# Substitutions in a minibinder against a Lactobacillales glycosyltransferase

The binder covered a patch of the glycosyltransferase where a helix, bearing both nonpolar and charged side chains, lay beside short strands and loops.

Target sequence: MGEGKVHLINNGIDCDKFNFNPETRAKVRKALKVNDKFVVGHVGRFANEKNHSFLIDTFVEIYKEKNNSVLVLAGDGELLDSLKEKVLRLGIKNNVLFLGSRNDINEIMQAMDVFILPSTFEGLGIVAIEAQAVGLPCYVSDRVPEAVGITELVSHVSLKHSPKIWARQVLLDNLSNISRRSYIDEIKKNNYDVNDLSKWMETYYINLGKRNSM

Starting minibinder, 92 residues: MKTPEEEFREYARDVLQPLVSSVDRNIKENMPSEKLYFKFRRPLKLLVELAREQGKEKFAKDFEEIISLLRQGKRESAREAAKLAKEVLKEI

Predicted structure:
Amino acid sequence: MGEGKVHLINNGIDCDKFNFNPETRAKVRKALKVNDKFVVGHVGRFANEKNHSFLIDTFVEIYKEKNNSVLVLAGDGELLDSLKEKVLRLGIKNNVLFLGSRNDINEIMQAMDVFILPSTFEGLGIVAIEAQAVGLPCYVSDRVPEAVGITELVSHVSLKHSPKIWARQVLLDNLSNISRRSYIDEIKKNNYDVNDLSKWMETYYINLGKRNSM
Amino acid sequence: MKTPEEEFREYARDVLQPLVSSVDRNIKENMPSEKLYFKFRRPLKLLVELAREQGKEKFAKDFEEIISLLRQGKRESAREAAKLAKEVLKEI
Repeated sequence: MGEGKVHLINNGIDCDKFNFNPETRAKVRKALKVNDKFVVGHVGRFANEKNHSFLIDTFVEIYKEKNNSVLVLAGDGELLDSLKEKVLRLGIKNNVLFLGSRNDINEIMQAMDVFILPSTFEGLGIVAIEAQAVGLPCYVSDRVPEAVGITELVSHVSLKHSPKIWARQVLLDNLSNISRRSYIDEIKKNNYDVNDLSKWMETYYINLGKRNSM
Repeated sequence: MKTPEEEFREYARDVLQPLVSSVDRNIKENMPSEKLYFKFRRPLKLLVELAREQGKEKFAKDFEEIISLLRQGKRESAREAAKLAKEVLKEI
């Protein structure tokens, strides 16, 4: 098995599903009632290493500067109740959407304007690869491997810096006005498309069958 | 609690030190420089804004020049960007 195919087995995403579509974005934004909002997003389990408390603090700083902002959280986990309590205490309950576990993450991500992954640990951070595929700017912590930054959409920001610095970085590019596009070609060029693995595996088994019959 | 000036200096060091190290590594290992622009452009743009808010126009122009040099994507311009970053690190 070639080096590129071992990479795909461990790190691949489905580029057929994570392909940006403006109609999908419009549909999901309407369904979530965020049509004219700046949507900050995160996908992941509500666990300590995902650092959602820092994410909420960062969102508060974004909201102070851009009052049409909402935070969309897709996932569940043991910290859900404490995060809801924090959101209520900070007075931003109406600006945070807890969507629960979803099987349509590829569409939910298309509704977002920015993805923030302030994890204290990630193996790779495959969710940031998925976000890049749908053309979503990503702000990830310095604890997320540098390898995740395969496109210009990714910025690594240190967890040593305040939520205010993170918010300033996010707001710098005025992301709500950026025309969105698909990045699946970049994902494929970097060997992250699992569909390429499927073709390789099919060819490999055919050739293995021929060799065994000789 | 960090003051805005303290936060600016700390952030500047956290951006510029890795920039210098990345350029030095790319030269030593004969590696292409194109990814340096993508890695550092956003942190450097924020440094421009922070410097201007602090009234530090000289630093803001230095950061803009570093961005411009990295955008060229050439080893020589990356070396110049690192030299300027080293000079800024001495002054902040």

The binder's first helix met target Lys160, His161, Ser162, Ile165 and Gln169. Its second ran from target Glu146 and Glu152 across to Arg168, Leu172 and Asp173. All structures and binding outcomes here were computed, not measured. Each variant was made from the baseline, the best design up to that point.

## 1. Positions 11 and 50

Phenylalanine went in place of Tyr11, which lay against target His161 and Ile165 and hydrogen-bonded to Gln169, and glutamine in place of Leu50, which grazed target Ile165 and Arg168. Under these substitutions, predicted affinity moved downward. Phe11 kept the packing but lacked the hydroxyl for the hydrogen bond, a plausible cause, although Gln50 may have contributed.

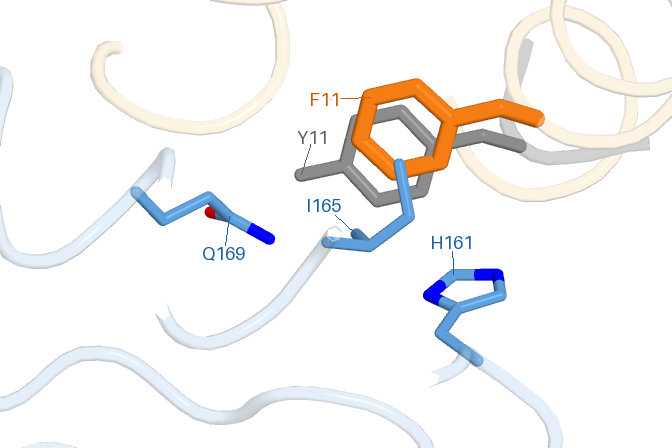
Phenylalanine in place of Tyr11 near target His161, Ile165 and Gln169, with the old side chain gray, the new one orange and target residues blue. Dashes in these pictures mark polar contacts in a single prediction; the description keeps to bonds found in a majority of the models.

## 2. Positions 10 and 39

Aspartate went in place of Glu10, which brushed target His161, and histidine in place of Lys39, which formed a salt bridge with target Glu146. The computed verdict was reduced binding. Asp10 remained marginal, while His39, shorter than lysine and mostly uncharged, lost the bridge, the likelier cause.

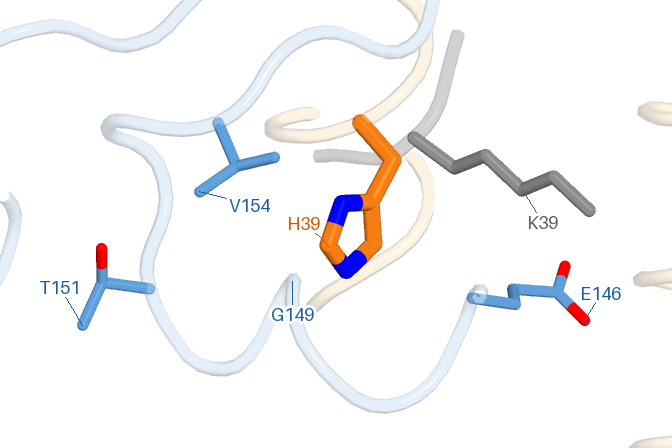
Histidine in place of Lys39, with target Glu146, Gly149, Thr151 and Val154.

## 3. Position 38

Carrying asparagine in place of Phe38, which rested on target Glu152, the binder was predicted to bind much like the baseline. Asn38 made no lasting contact, suggesting that the phenyl ring had contributed little. The substitution was not kept.

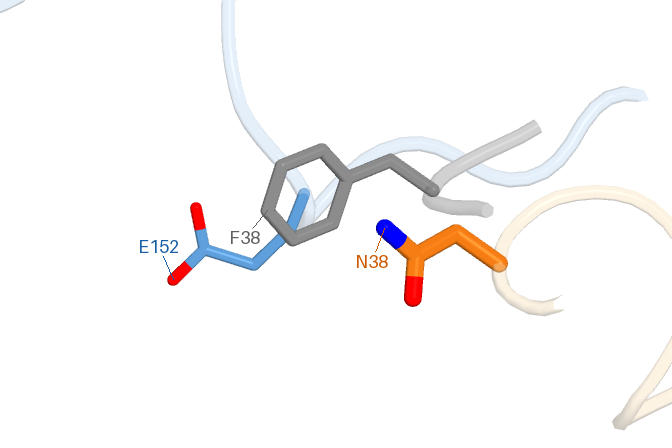
Asparagine in place of Phe38, with target Glu152.

## 4. Position 49

Valine went in place of Glu49, which paired with target Arg168 and leaned on Leu172. This yielded a tighter binder in the model and became the baseline. Val49 only skimmed both residues, so the contacts did not explain the gain. Perhaps a small nonpolar group suited the edge of Leu172, while binder Glu53 still paired with Arg168.

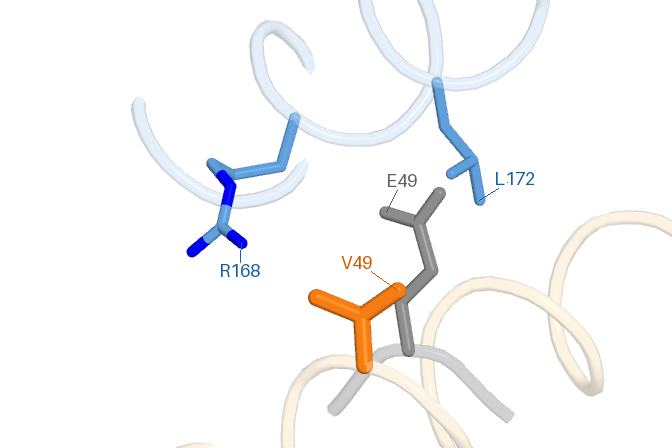
Valine in place of Glu49, with target Arg168 and Leu172.

## 5. Positions 26 and 38

Lysine went in place of Asn26 and tryptophan in place of Phe38; neither old residue held a steady contact in this baseline. As a result, predicted affinity increased, and both were carried forward. Lys26 stayed clear of the target, while Trp38 lay against target Thr151 and Glu152. The broader ring probably covered this loop better, though its effect was not isolated.

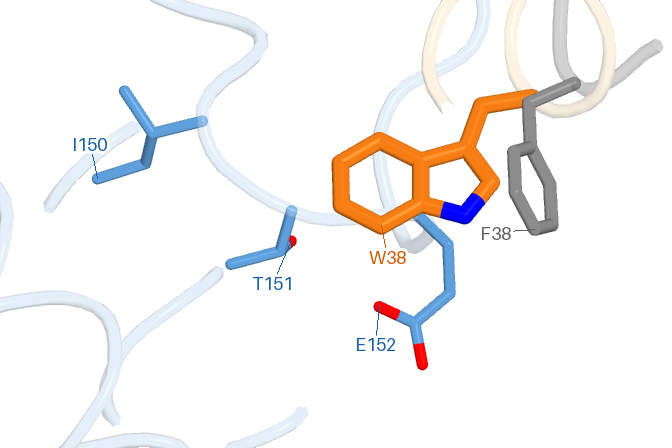
Tryptophan in place of Phe38, with target Ile150, Thr151 and Glu152.

## 6. Position 42

Tyrosine went in place of Arg42, which formed a salt bridge with target Asp173 and hydrogen-bonded to Ser155 and the Glu152 backbone. Under this substitution, modelled affinity moved downward. Tyr42 still touched Asp173 and kept a main-chain hydrogen bond to target Gln169, but lost those side-chain bonds. A neutral ring apparently could not replace arginine's charge and multiple donors.

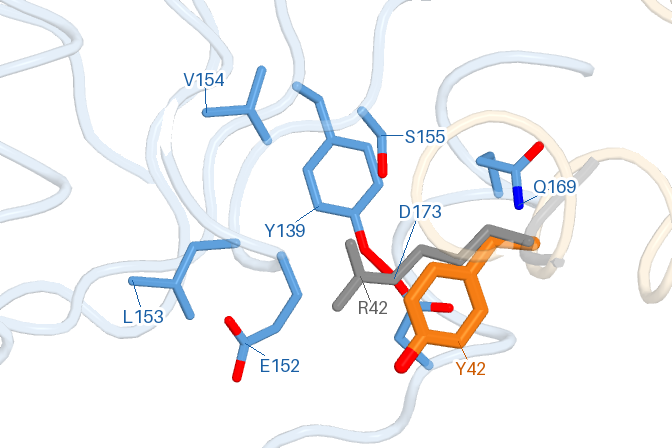
Tyrosine in place of Arg42, with target Glu152, Ser155, Gln169 and Asp173 among the residues drawn.

## 7. Position 77

Threonine went in place of Ser77, off the interface in the fourth helix. The predicted verdict was essentially unchanged binding, and the baseline stood. Thr77 likewise did not engage the target.

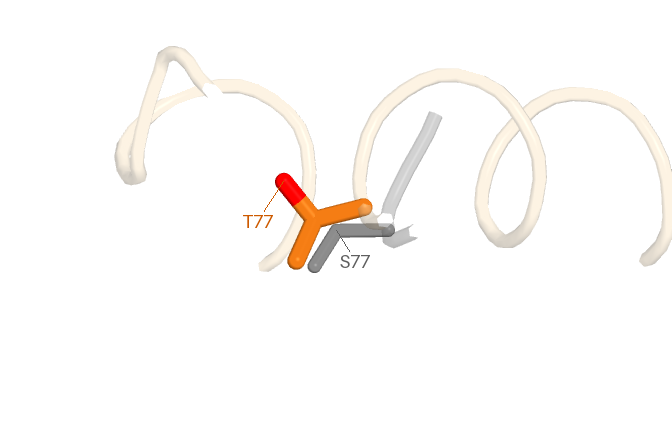
Threonine in place of Ser77, with no target residue close enough to draw.

## 8. Positions 7 and 14

Arginine went in place of Glu7, which hydrogen-bonded to target Ser162 and lay on Ile165. Threonine went in place of Asp14, which paired with target Lys160 and hydrogen-bonded to His161. Carrying both, the binder was expected to bind far worse than the baseline. Arg7 lost its contacts, and Thr14 held only His161. Removing two acids from this basic stretch of the target probably loosened the first helix.

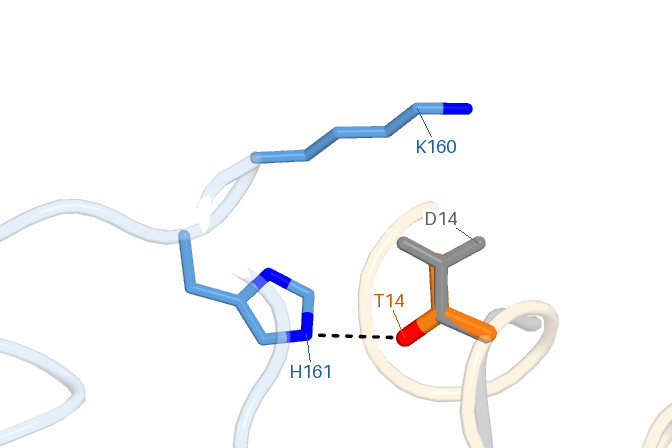
Threonine in place of Asp14, with target Lys160 and His161.

## 9. Positions 46 and 53

Glutamine went in place of Leu46, which nestled against target Arg168 and Gln169, and isoleucine in place of Glu53, the salt-bridge partner of Arg168. Together they yielded a far looser binder in prediction. The complex could not be modelled reliably, leaving the new contacts unknown. Lost nonpolar packing, lost charge pairing or both may have been responsible.

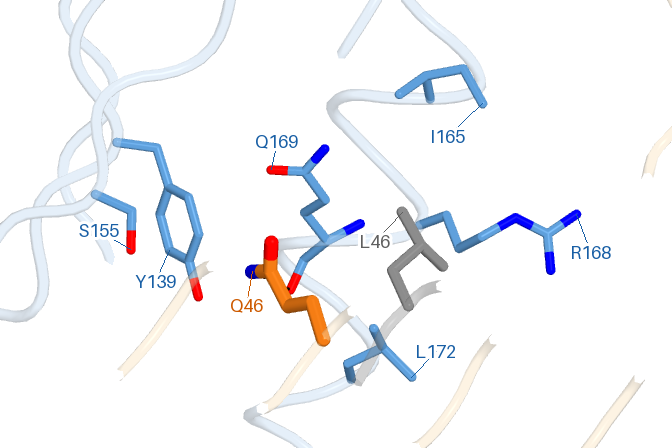
Glutamine in place of Leu46, with target Ile165, Arg168, Gln169 and Leu172 among the residues drawn.

## 10. Positions 14 and 42

Glutamine went in place of Asp14, partner to target Lys160 and His161, and proline in place of Arg42, which linked target Glu152, Ser155 and Asp173. As a result, computed affinity decreased sharply. Gln14 retained only His161, and Pro42 only the main-chain bond to target Gln169. Both salt bridges were gone, and proline may also have strained the helix.

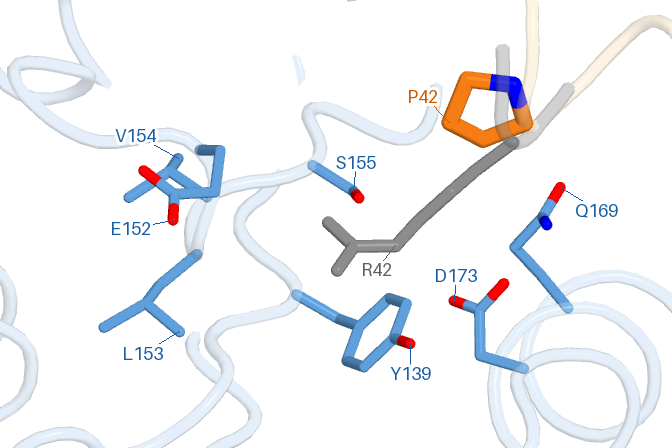
Proline in place of Arg42, with target Glu152, Ser155, Gln169 and Asp173 among the residues drawn.

## 11. Positions 7 and 49

Lysine went in place of Glu7, which contacted target Ser162 and Ile165, and methionine in place of Val49, which skimmed target Arg168 and Leu172. Under this pair, predicted affinity moved downward. Met49 settled against Leu172, but Lys7 disengaged, which plausibly outweighed any benefit from that packing.

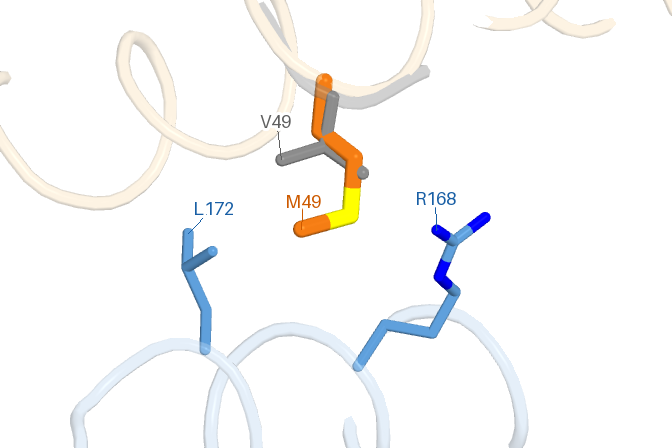
Methionine in place of Val49, with target Arg168 and Leu172.

## 12. Positions 42 and 45

Aspartate went in place of Arg42, with its bonds to target Glu152, Ser155 and Asp173, and alanine in place of Lys45, which grazed target Leu172. The modelled verdict was greatly reduced binding. Ala45 remained peripheral, and Asp42 kept only the main-chain bond to target Gln169. Besides losing arginine's bonds, it probably repelled the nearby target acids.

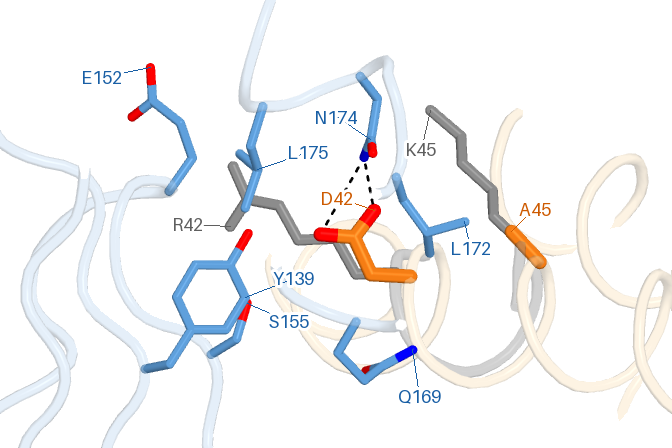
Aspartate in place of Arg42 and alanine in place of Lys45, with target Glu152, Ser155, Gln169 and Leu172 among the residues drawn.

## 13. Positions 7 and 35

Asparagine went in place of Glu7, which reached target Ser162 and Ile165, and isoleucine in place of Lys35, which brushed target Gly149. Carrying these, the binder was predicted to bind far worse than the baseline. Neither new residue held the target. Asparagine may have been too short to reach Ser162, though that alone hardly explained so large a drop.

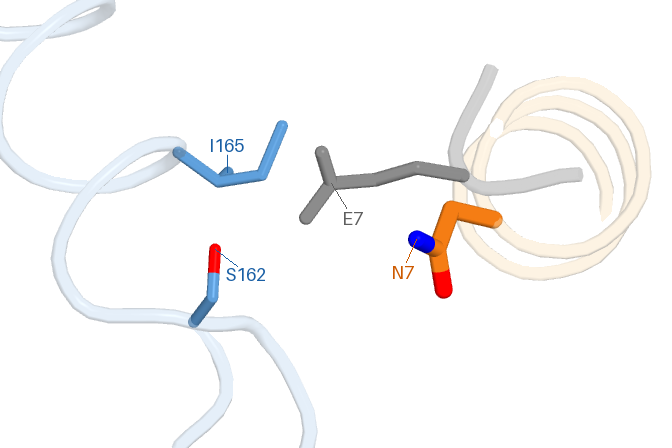
Asparagine in place of Glu7, with target Ser162 and Ile165.

## 14. Positions 7, 14 and 39

Glutamine went in place of Glu7, threonine in place of Asp14 and phenylalanine in place of Lys39. The old residues bonded to target Ser162, Lys160 and Glu146, respectively. The set yielded a much looser binder in the model. Gln7 disengaged despite matching glutamate's length, hinting that charge mattered, and Thr14 lost Lys160. Phe39 lay against target Glu146 and His156, and binder Arg25 now paired with Glu146, apparently without making up the losses.

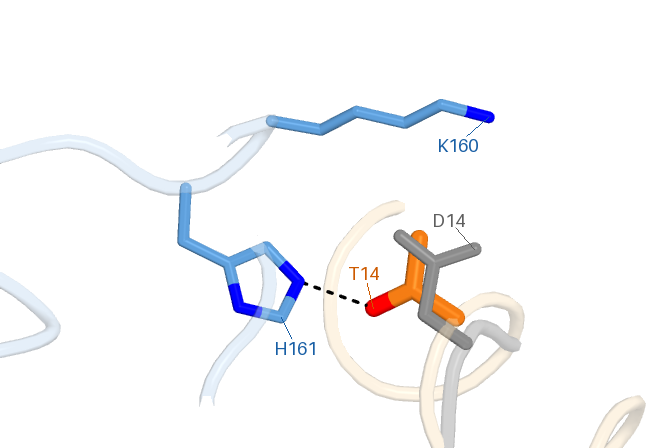
Threonine in place of Asp14, with target Lys160 and His161.

## 15. Positions 18, 45 and 56

Lysine went in place of Pro18, arginine in place of Lys45 and phenylalanine in place of Lys56. Of the old residues, only Lys45 grazed the target, at Leu172. As a result, predicted affinity increased greatly, and all three entered the baseline.

Lys18 lightly touched target Asp142 and Ser158, Arg45 remained marginal, and loop residue Phe56 stayed clear. Binder Leu46 and Val49 now packed against target Leu172. Removing a helical proline or adding a positive charge near Asp142 may have helped, but no substitution could be credited alone.

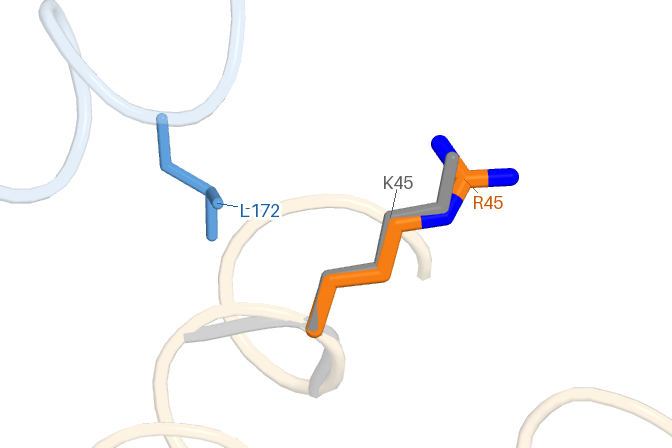
Arginine in place of Lys45, with target Leu172.

## 16. Positions 19, 68 and 77

Methionine went in place of Leu19, alanine in place of Ser68 and threonine in place of Ser77, all off the interface. Under these substitutions, predicted affinity hardly moved, and none was kept. The new residues also stayed off the target, and binder Arg42 lost a hydrogen bond to the target Leu153 backbone without evident cost.

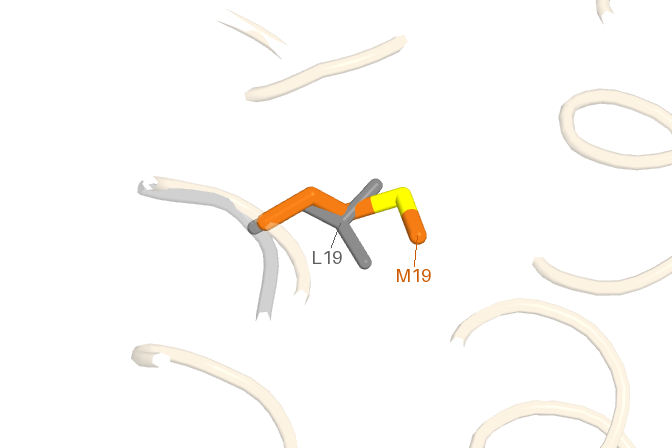
Methionine in place of Leu19, with no target residue close enough to draw.

## What this target wants from a binder

Variant 15 was the best overall, with a confidently modelled interface and far better predicted binding than the start. It carried Lys18, Lys26, Trp38, Arg45, Val49 and Phe56.

Final sequence: MKTPEEEFREYARDVLQKLVSSVDRKIKENMPSEKLYWKFRRPLRLLVVLAREQGFEKFAKDFEEIISLLRQGKRESAREAAKLAKEVLKEI

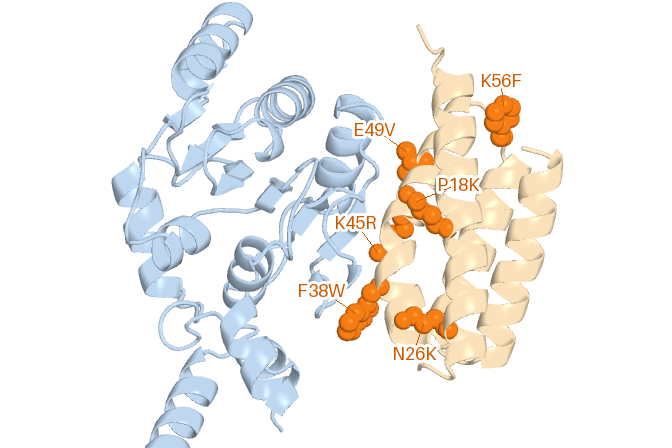
The whole final complex, with the target pale blue, the binder pale orange and side chains that differ from the start as orange spheres.

The predictions favored arginine at binder position 42, bonding to target Asp173, Ser155 and the backbone of Glu152 and Leu153. Around it they favored complementary charges: binder Asp14 at target Lys160, Glu53 at Arg168, and Lys39 and Arg25 at Glu146. They also favored two hydrogen-bonding residues, binder Glu7 at target Ser162 and Tyr11 at Gln169. For packing, they favored binder Leu46 and Val49 beside target Leu172, and Trp38 over Thr151 and Glu152. Apart from positions 42 and 49, these preferences rested on combined substitutions or modelled contacts.

The predictions argued against replacing binder Arg42, removing the acids at 7 and 14, or changing Leu46 and Glu53 together. Not every salt bridge needed keeping, however: at position 49, they preferred a small nonpolar side chain.